# Editing a minibinder against S-adenosylmethionine decarboxylase

The target is the S-adenosylmethionine decarboxylase proenzyme from Bacillales.

Target sequence: MNTMGRHVIAELKDCNLEKLIDMQYMERVFVDAALEAGAEVREVVFHKFAPYGISGVVIISESHLTIHSFPEHKYASIDIYTCGDLDPHVAANYIMGSLEAKSTQSLELSRGIGPIKINQ

Starting binder sequence: NLNHSGPELLRLVNDLLDAAGRLEAAVANLFAVQRDGDSTKQDVEDAQSDVIRADEEVDEALEPIFQ

Folding the sequences together gives this model.
């Protein structure tokens, strides 16, 4: 079935530095974002990402949410891939708000019957 | 639940994070190309193609996690 997913990739700029370096908070934000979007959380893996950033993933039923943060630039990059009727922007907006990003830019890849479409 | 040992799942998740990082970089590059006043239509289309290819790599990294 080709109508399987929506994938949002976003840059988050001028985020709250204390939150970008707080791994426990980041993990909670991403789990809560997945739950807010209606996803079932299967696995959660977060690490330090040198020098001070965080990389992490929440595995949901058939896809994922990820982050790579760069606290030295108050910047994070996220991707949120959801399947079915779930709206990845629900999770993205939750994360953007939680990290207090002052500026964001995003792109969505939609997968349906036919070729991948980029939406901005 | 997923059907992998702890070490195997960690390896697969790290592969996924690596692929996601390359996708994120391709998207950041597309945004930069779009902002650059010297970019051609072909430059934008090439950057878009790179995003699509990187997204396919994310799909490939995801698949074994759910085996």
């Amino acid at each position: 079935m080709n109508t399987m997913g929506r994938h949002v990739i976003a840059e988050l700029k001028d985020c709250n530095l204390e939150k970008l370096i707080d791994m426990q908070y980041m993990e909670r934000v991403f789990v809560d974002a997945a739950l807010e979007a209606g996803a079932e959380v299967r696995e959660v893996v977060f690490h330090k990402f040198a020098p001070y950033g965080i990389s992490g993933v929440v595995i949901i039923s058939e896809s994922h949410l990820t982050i790579h943060s760069f606290p030295e630039h108050k910047y994070a990059s996220i991707d949120i891939y959801t399947c079915g009727d779930l709206d990845p922007h629900v999770a993205a907006n939750y994360i953007m708000g939680s990290l207090e990003a002052k500026s964001t830019q995003s792109l969505e890849l939609s997968r349906g019957i036919g070729p991948i479409k980029i939406n901005q | 639940n997923l059907n992998h040992s702890g070490p195997e799942l960690l390896r697969l998740v790290n592969d996924l994070l690596d692929a996601a990082g390359r996708l994120e970089a391709a998207v950041a590059n597309l945004f930069a190309v779009q902002r650059d006043g010297d970019s051609t239509k072909q430059d934008v289309e090439d950057a878009q193609s790179d995003v699509i290819r990187a997204d396919e790599e994310v799909d490939e990294a995801l698949e074994p996690i759910f085996q």

All structures and binding changes described here are computed predictions, not observations.

## Step 1. Binder position 31

The prediction for F to T at position 31 is a large setback. In helix 1, binder F31 rests against target strand residues E11, Q105, S106 and L107. Threonine is probably too small to cover this patch, although the variant cannot be placed reliably on the target. The starting design remains the current lead.

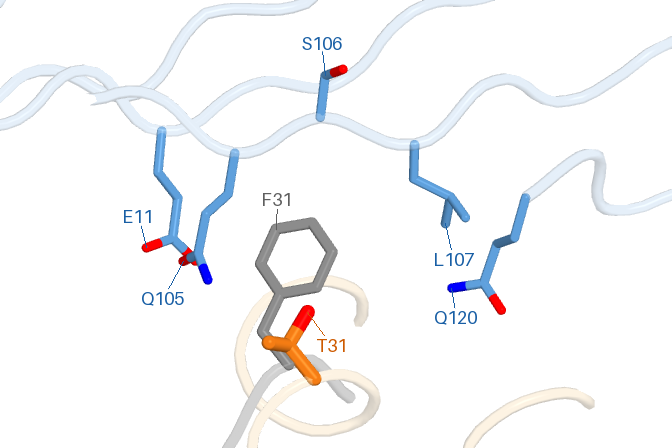
F (gray) to T (orange) at position 31, with target E11, Q105, S106 and L107 in blue. In every panel, a dashed line is a polar contact in that particular model; the text goes by what most predictions agree on, which may be fewer bonds.

## Step 2. Binder position 62

Predicted binding improves after L to E at position 62. In helix 2, the leucine lies against target S63, H64 and Y81. Glutamate stays against S63 and forms hydrogen bonds to it and H64, suggesting that this polar site prefers an acceptor to a hydrocarbon. Elsewhere, binder E24 loses its hydrogen bond to target T66. The edit is carried forward.

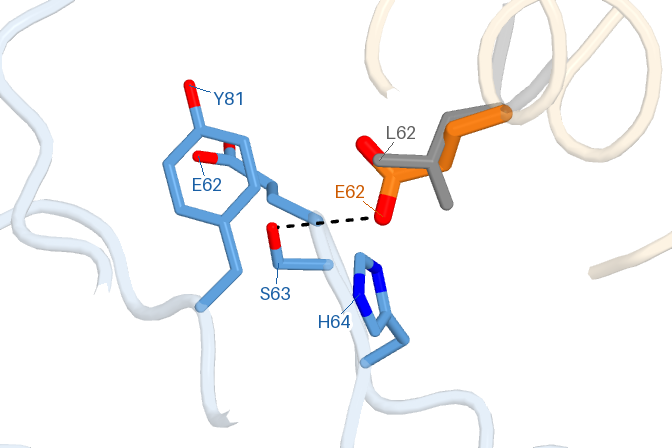
L to E at position 62, beside target E62, S63, H64 and Y81.

## Step 3. Binder positions 23 and 66

The model estimates that L to F at position 23, together with F to T at position 66, greatly diminishes binding. Binder F23 extends the leucine's contact with target I9 to H7 and L109. Binder T66 meets target E62, giving up the ring's contacts with target I59 and S63. Crowding at 23 or lost packing at 66 could be responsible, and neither edit is kept.

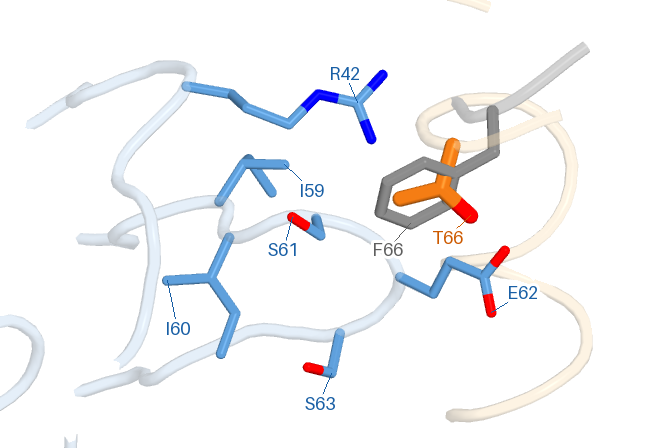
F to T at position 66, near target I59, S61, E62 and S63.

## Step 4. Binder position 16

With L to K at position 16, the binder is expected to bind far less avidly than the current lead. Lysine preserves this helix 1 contact with target H64 and adds hydrogen bonds to H64 and T66, but binder V13 and L17 lose touch with target V57 and H68, respectively. Partly burying a charge may cost more than the new bonds repay. Leucine stays.

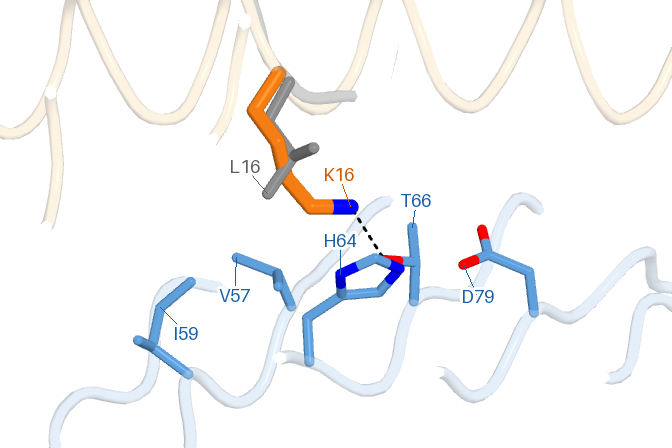
L to K at position 16, with target V57, I59, H64 and T66.

## Step 5. Binder position 62

For E to K at position 62, the computed result is a major setback. The variant has no dependable pose, so its contacts are unknown. Lysine reverses the charge and cannot accept hydrogen bonds, which plausibly makes it a poor partner for target S63 and H64. The current lead keeps its glutamate.

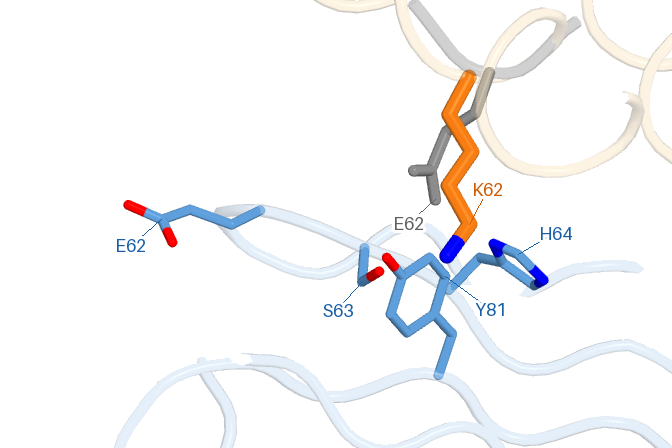
E to K at position 62, overlaid on the earlier pose beside target E62, S63, H64 and Y81.

## Step 6. Binder position 55

After D to M at position 55, modelled binding deteriorates sharply. In helix 2, the aspartate forms a hydrogen bond with target H7 and a salt bridge with R111. Methionine replaces these with packing against target H7, L109, R111 and I116, while binder D59 and E62 lose hydrogen bonds to target Y81 and S63, respectively. The longer side chain may disturb the seating of the helix. The edit is dropped.

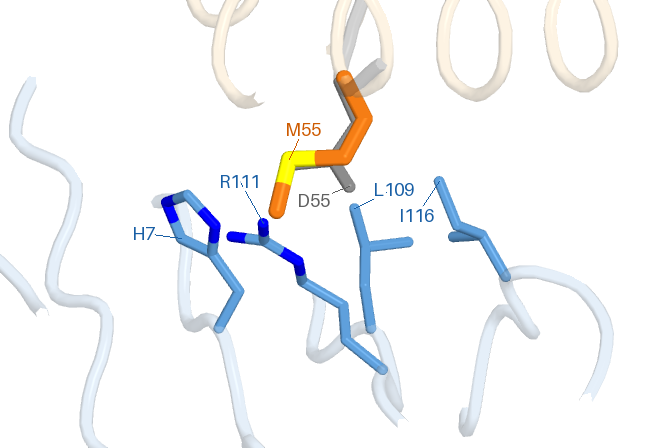
D to M at position 55, among target H7, L109, R111 and I116.

## Step 7. Binder position 24

By the model's estimate, E to F at position 24 severely weakens binding. The helix 1 glutamate hydrogen-bonds to target H68 and touches S77, though it sits near the like charge of target D79. No reliable placement emerges for the variant. A rigid, nonpolar ring probably fits these polar surroundings poorly, and the current lead stands.

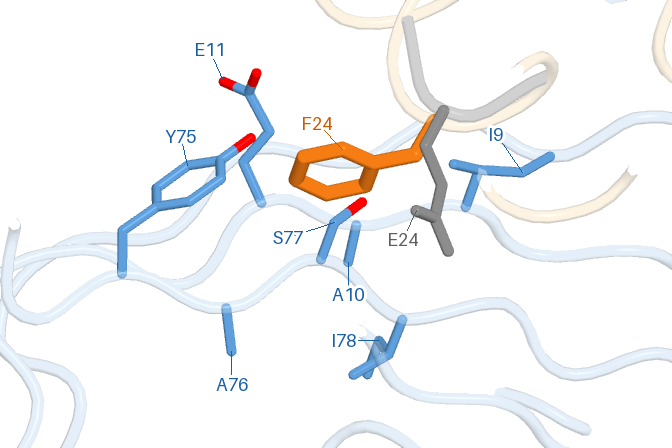
E to F at position 24, overlaid on the earlier pose near target I9, E11, Y75 and S77.

## Step 8. Binder position 55

The binder with D to A at position 55 is predicted to bind more avidly than the current lead. Alanine gives up the hydrogen bond to target H7 and the salt bridge to R111, but keeps the backbone hydrogen bond to R111 and touches I116. Binder V51 shifts from target L109 to I118, and binder E24 regains its bond to target T66. Given the methionine result, small size seems to matter more here than charge. The edit is carried forward.

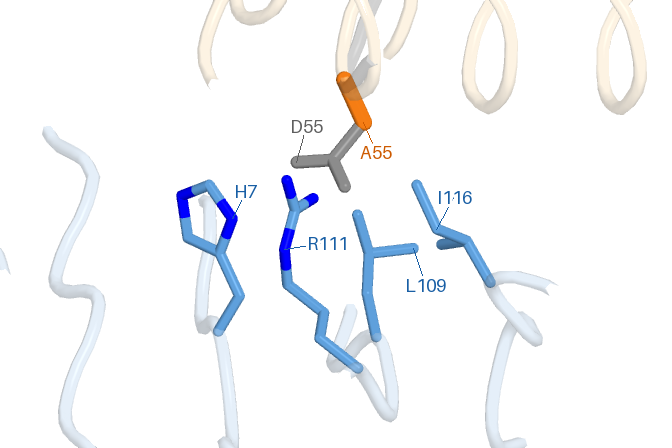
D to A at position 55, among target H7, L109, R111 and I116.

## Step 9. Binder positions 17 and 24

Taken together, L to I at position 17 and E to K at position 24 are a predicted improvement. In helix 1, binder I17 trades packing with target T66 and H68 for V57, retaining contact with G56 and a backbone hydrogen bond to H68. Binder K24 keeps the glutamate's hydrogen bonds to target T66 and H68, reaches I78 and forms a salt bridge with D79.

Turning repulsion into attraction is an appealing explanation, but neither edit is tested alone, so the credit belongs to the pair. Both enter the current lead.

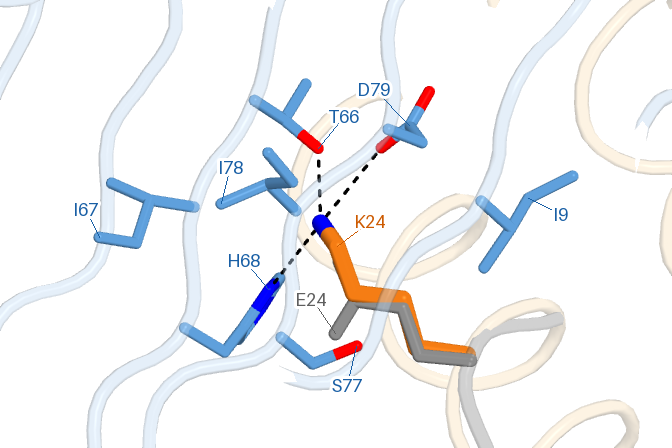
E to K at position 24, with target T66, H68, S77, I78 and D79.

## Step 10. Binder position 13

Computed binding remains comparable after V to A at position 13. Either side chain reaches target V45 from helix 1, so valine's extra methyl groups appear to add little. With no clear gain, the current lead retains valine.

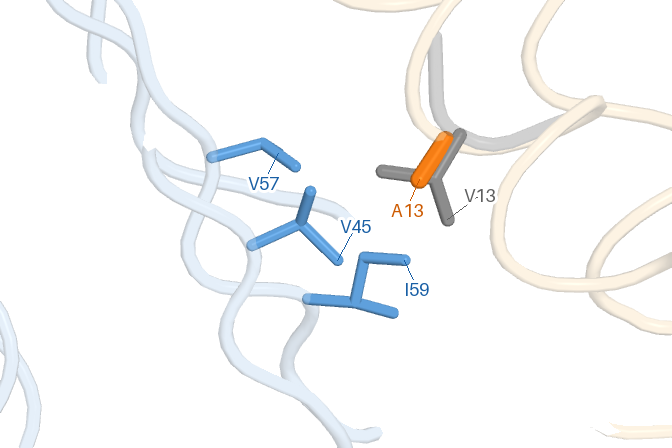
V to A at position 13, near target V45, V57 and I59.

## Step 11. Binder positions 21 and 52

The model suggests that G to A at position 21, with I to V at position 52, leaves binding essentially unchanged. In helix 1, alanine settles against target H68, which glycine only grazes. In helix 2, valine maintains the isoleucine's hydrophobic contacts with target I116 and I118. These modest edits seem tolerated together, but neither is adopted.

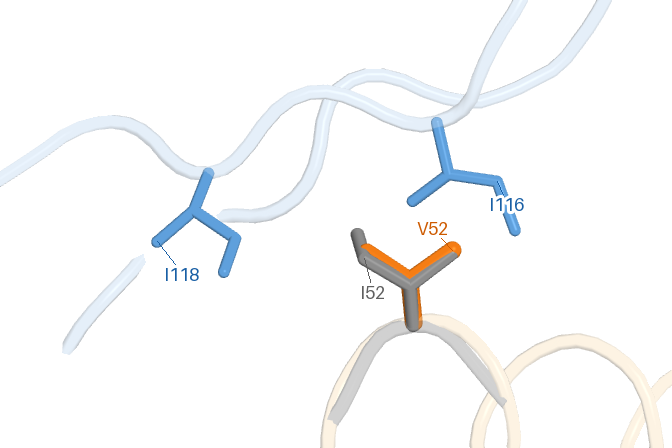
I to V at position 52, beside target I116 and I118.

## Step 12. Binder position 20

With A to R at position 20, the binder is expected to hold the target much less tightly than the current lead does. The helix 1 alanine sits against target T66. Arginine adds hydrogen bonds to target H7 and H64 and a salt bridge to D79, while binder A55 loses its backbone bond to target R111. The space may be too tight for arginine, and binder K24 already pairs with that aspartate. Alanine stays.

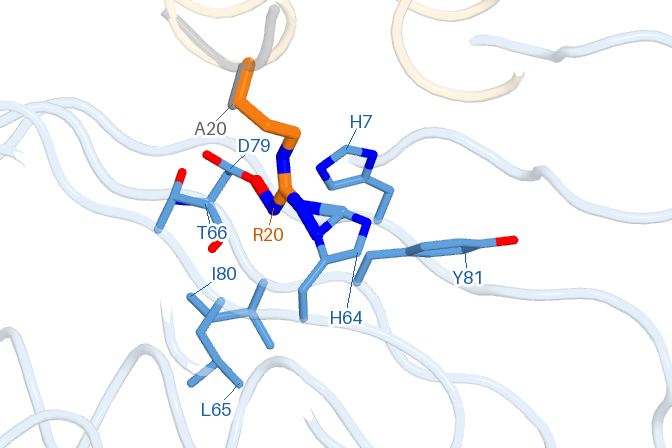
A to R at position 20, with target H7, H64, T66 and D79.

## Step 13. Binder position 31

The forecast for F to S at position 31 is a substantial setback. Serine hydrogen-bonds to target Q105 but loses the ring's packing across E11, Q105, S106 and L107. Binder I17 also loses its backbone bond to target H68. As with threonine, a small hydroxyl side chain seems unable to replace a broad aromatic surface. Phenylalanine is retained.

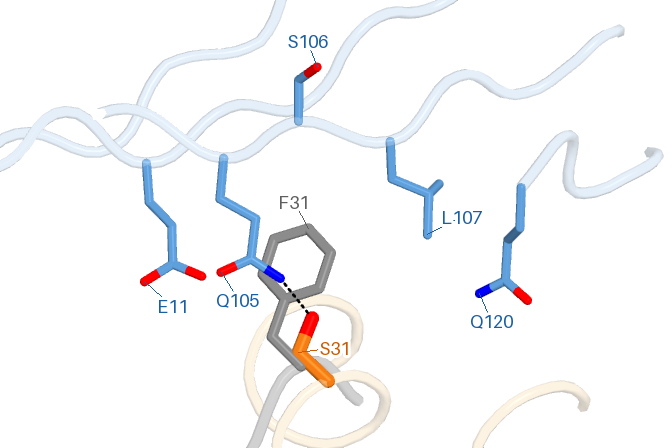
F to S at position 31, near target E11, Q105, S106 and L107.

## Step 14. Binder position 52

Following I to M at position 52, predicted binding stays about level. Methionine contacts the same target residues, I116 and I118, and binder V51 picks up target L109. Together with the valine variant, this suggests that the site accepts several hydrophobic shapes. The current lead is unchanged.

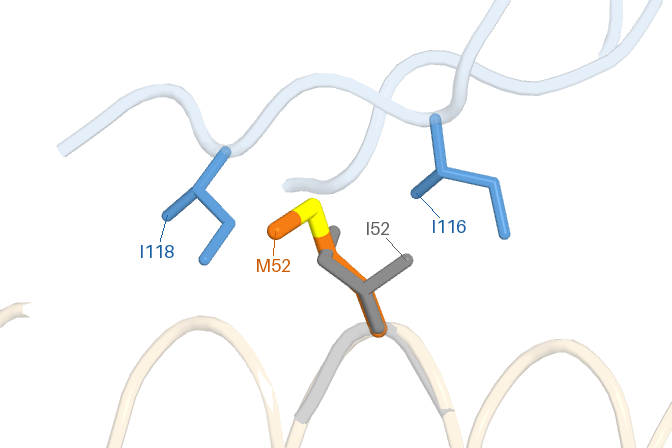
I to M at position 52, beside target I116 and I118.

## Step 15. Binder position 23

The model estimates that L to R at position 23 strongly reduces binding. Arginine keeps this helix 1 contact with target I9 and gains a hydrogen bond to H7 and a salt bridge to D79, but approaches the positive charge of target R111. Repulsion and bulk may outweigh the new bonds, and limited room would also fit the earlier variant containing F23. The edit is discarded.

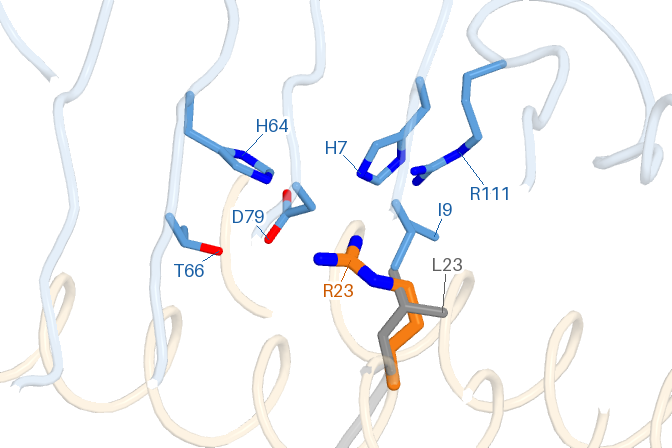
L to R at position 23, among target H7, I9, D79 and R111.

## Step 16. Binder positions 1 and 13

With N to T at position 1 and V to M at position 13, the binder is expected to bind about as avidly as the current lead. In the terminal loop, threonine only brushes target R42, against which asparagine rests. Methionine reaches beyond target V45 to E43, V44, V57 and I59. The contacts do not explain why this broader packing brings no gain. Neither edit is kept.

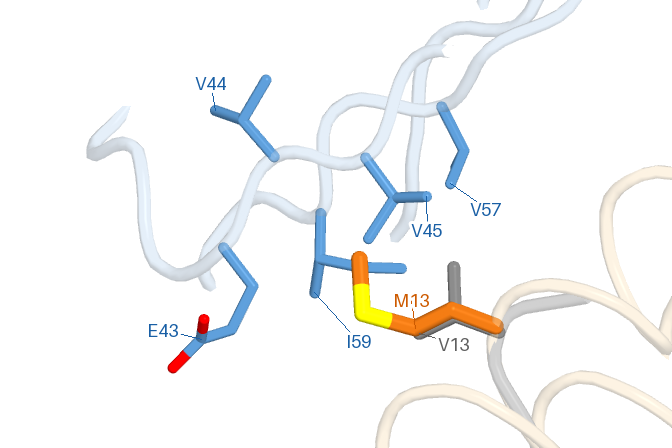
V to M at position 13, with target E43, V44, V45, V57 and I59.

## The final design and what this target favors

The best design comes from step 9 and is predicted to bind far better than the start. It carries L to I at position 17, E to K at position 24, D to A at position 55 and L to E at position 62.

Final binder sequence: NLNHSGPELLRLVNDLIDAAGRLKAAVANLFAVQRDGDSTKQDVEDAQSDVIRAAEEVDEAEEPIFQ

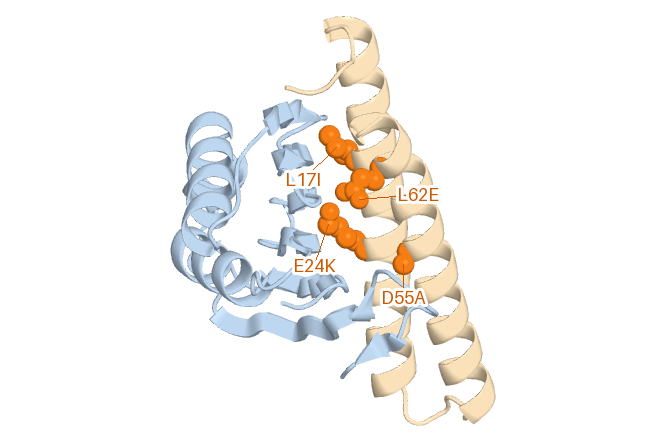
The final complex, with the target pale blue, the binder pale orange and side chains that differ from the start as orange spheres.

Along binder helix 1, the predictions favor phenylalanine at 31 to cover the target strands around L107, leucine at 16 and 23, and a small residue at 20. They also favor isoleucine at 17 combined with lysine at 24, which faces target D79. Along helix 2, they favor alanine at 55 near target R111 and glutamate at 62 to accept hydrogen bonds from target S63 and H64. Binder positions 13 and 52 appear to tolerate nonpolar side chains of several sizes.

The predictions argue against small polar residues at 31, phenylalanine at 24, methionine at 55, and long, positively charged side chains at 16, 20, 23 or 62. On this surface, a new hydrogen bond or salt bridge appears to help only when the side chain also suits the available space and neighboring charges.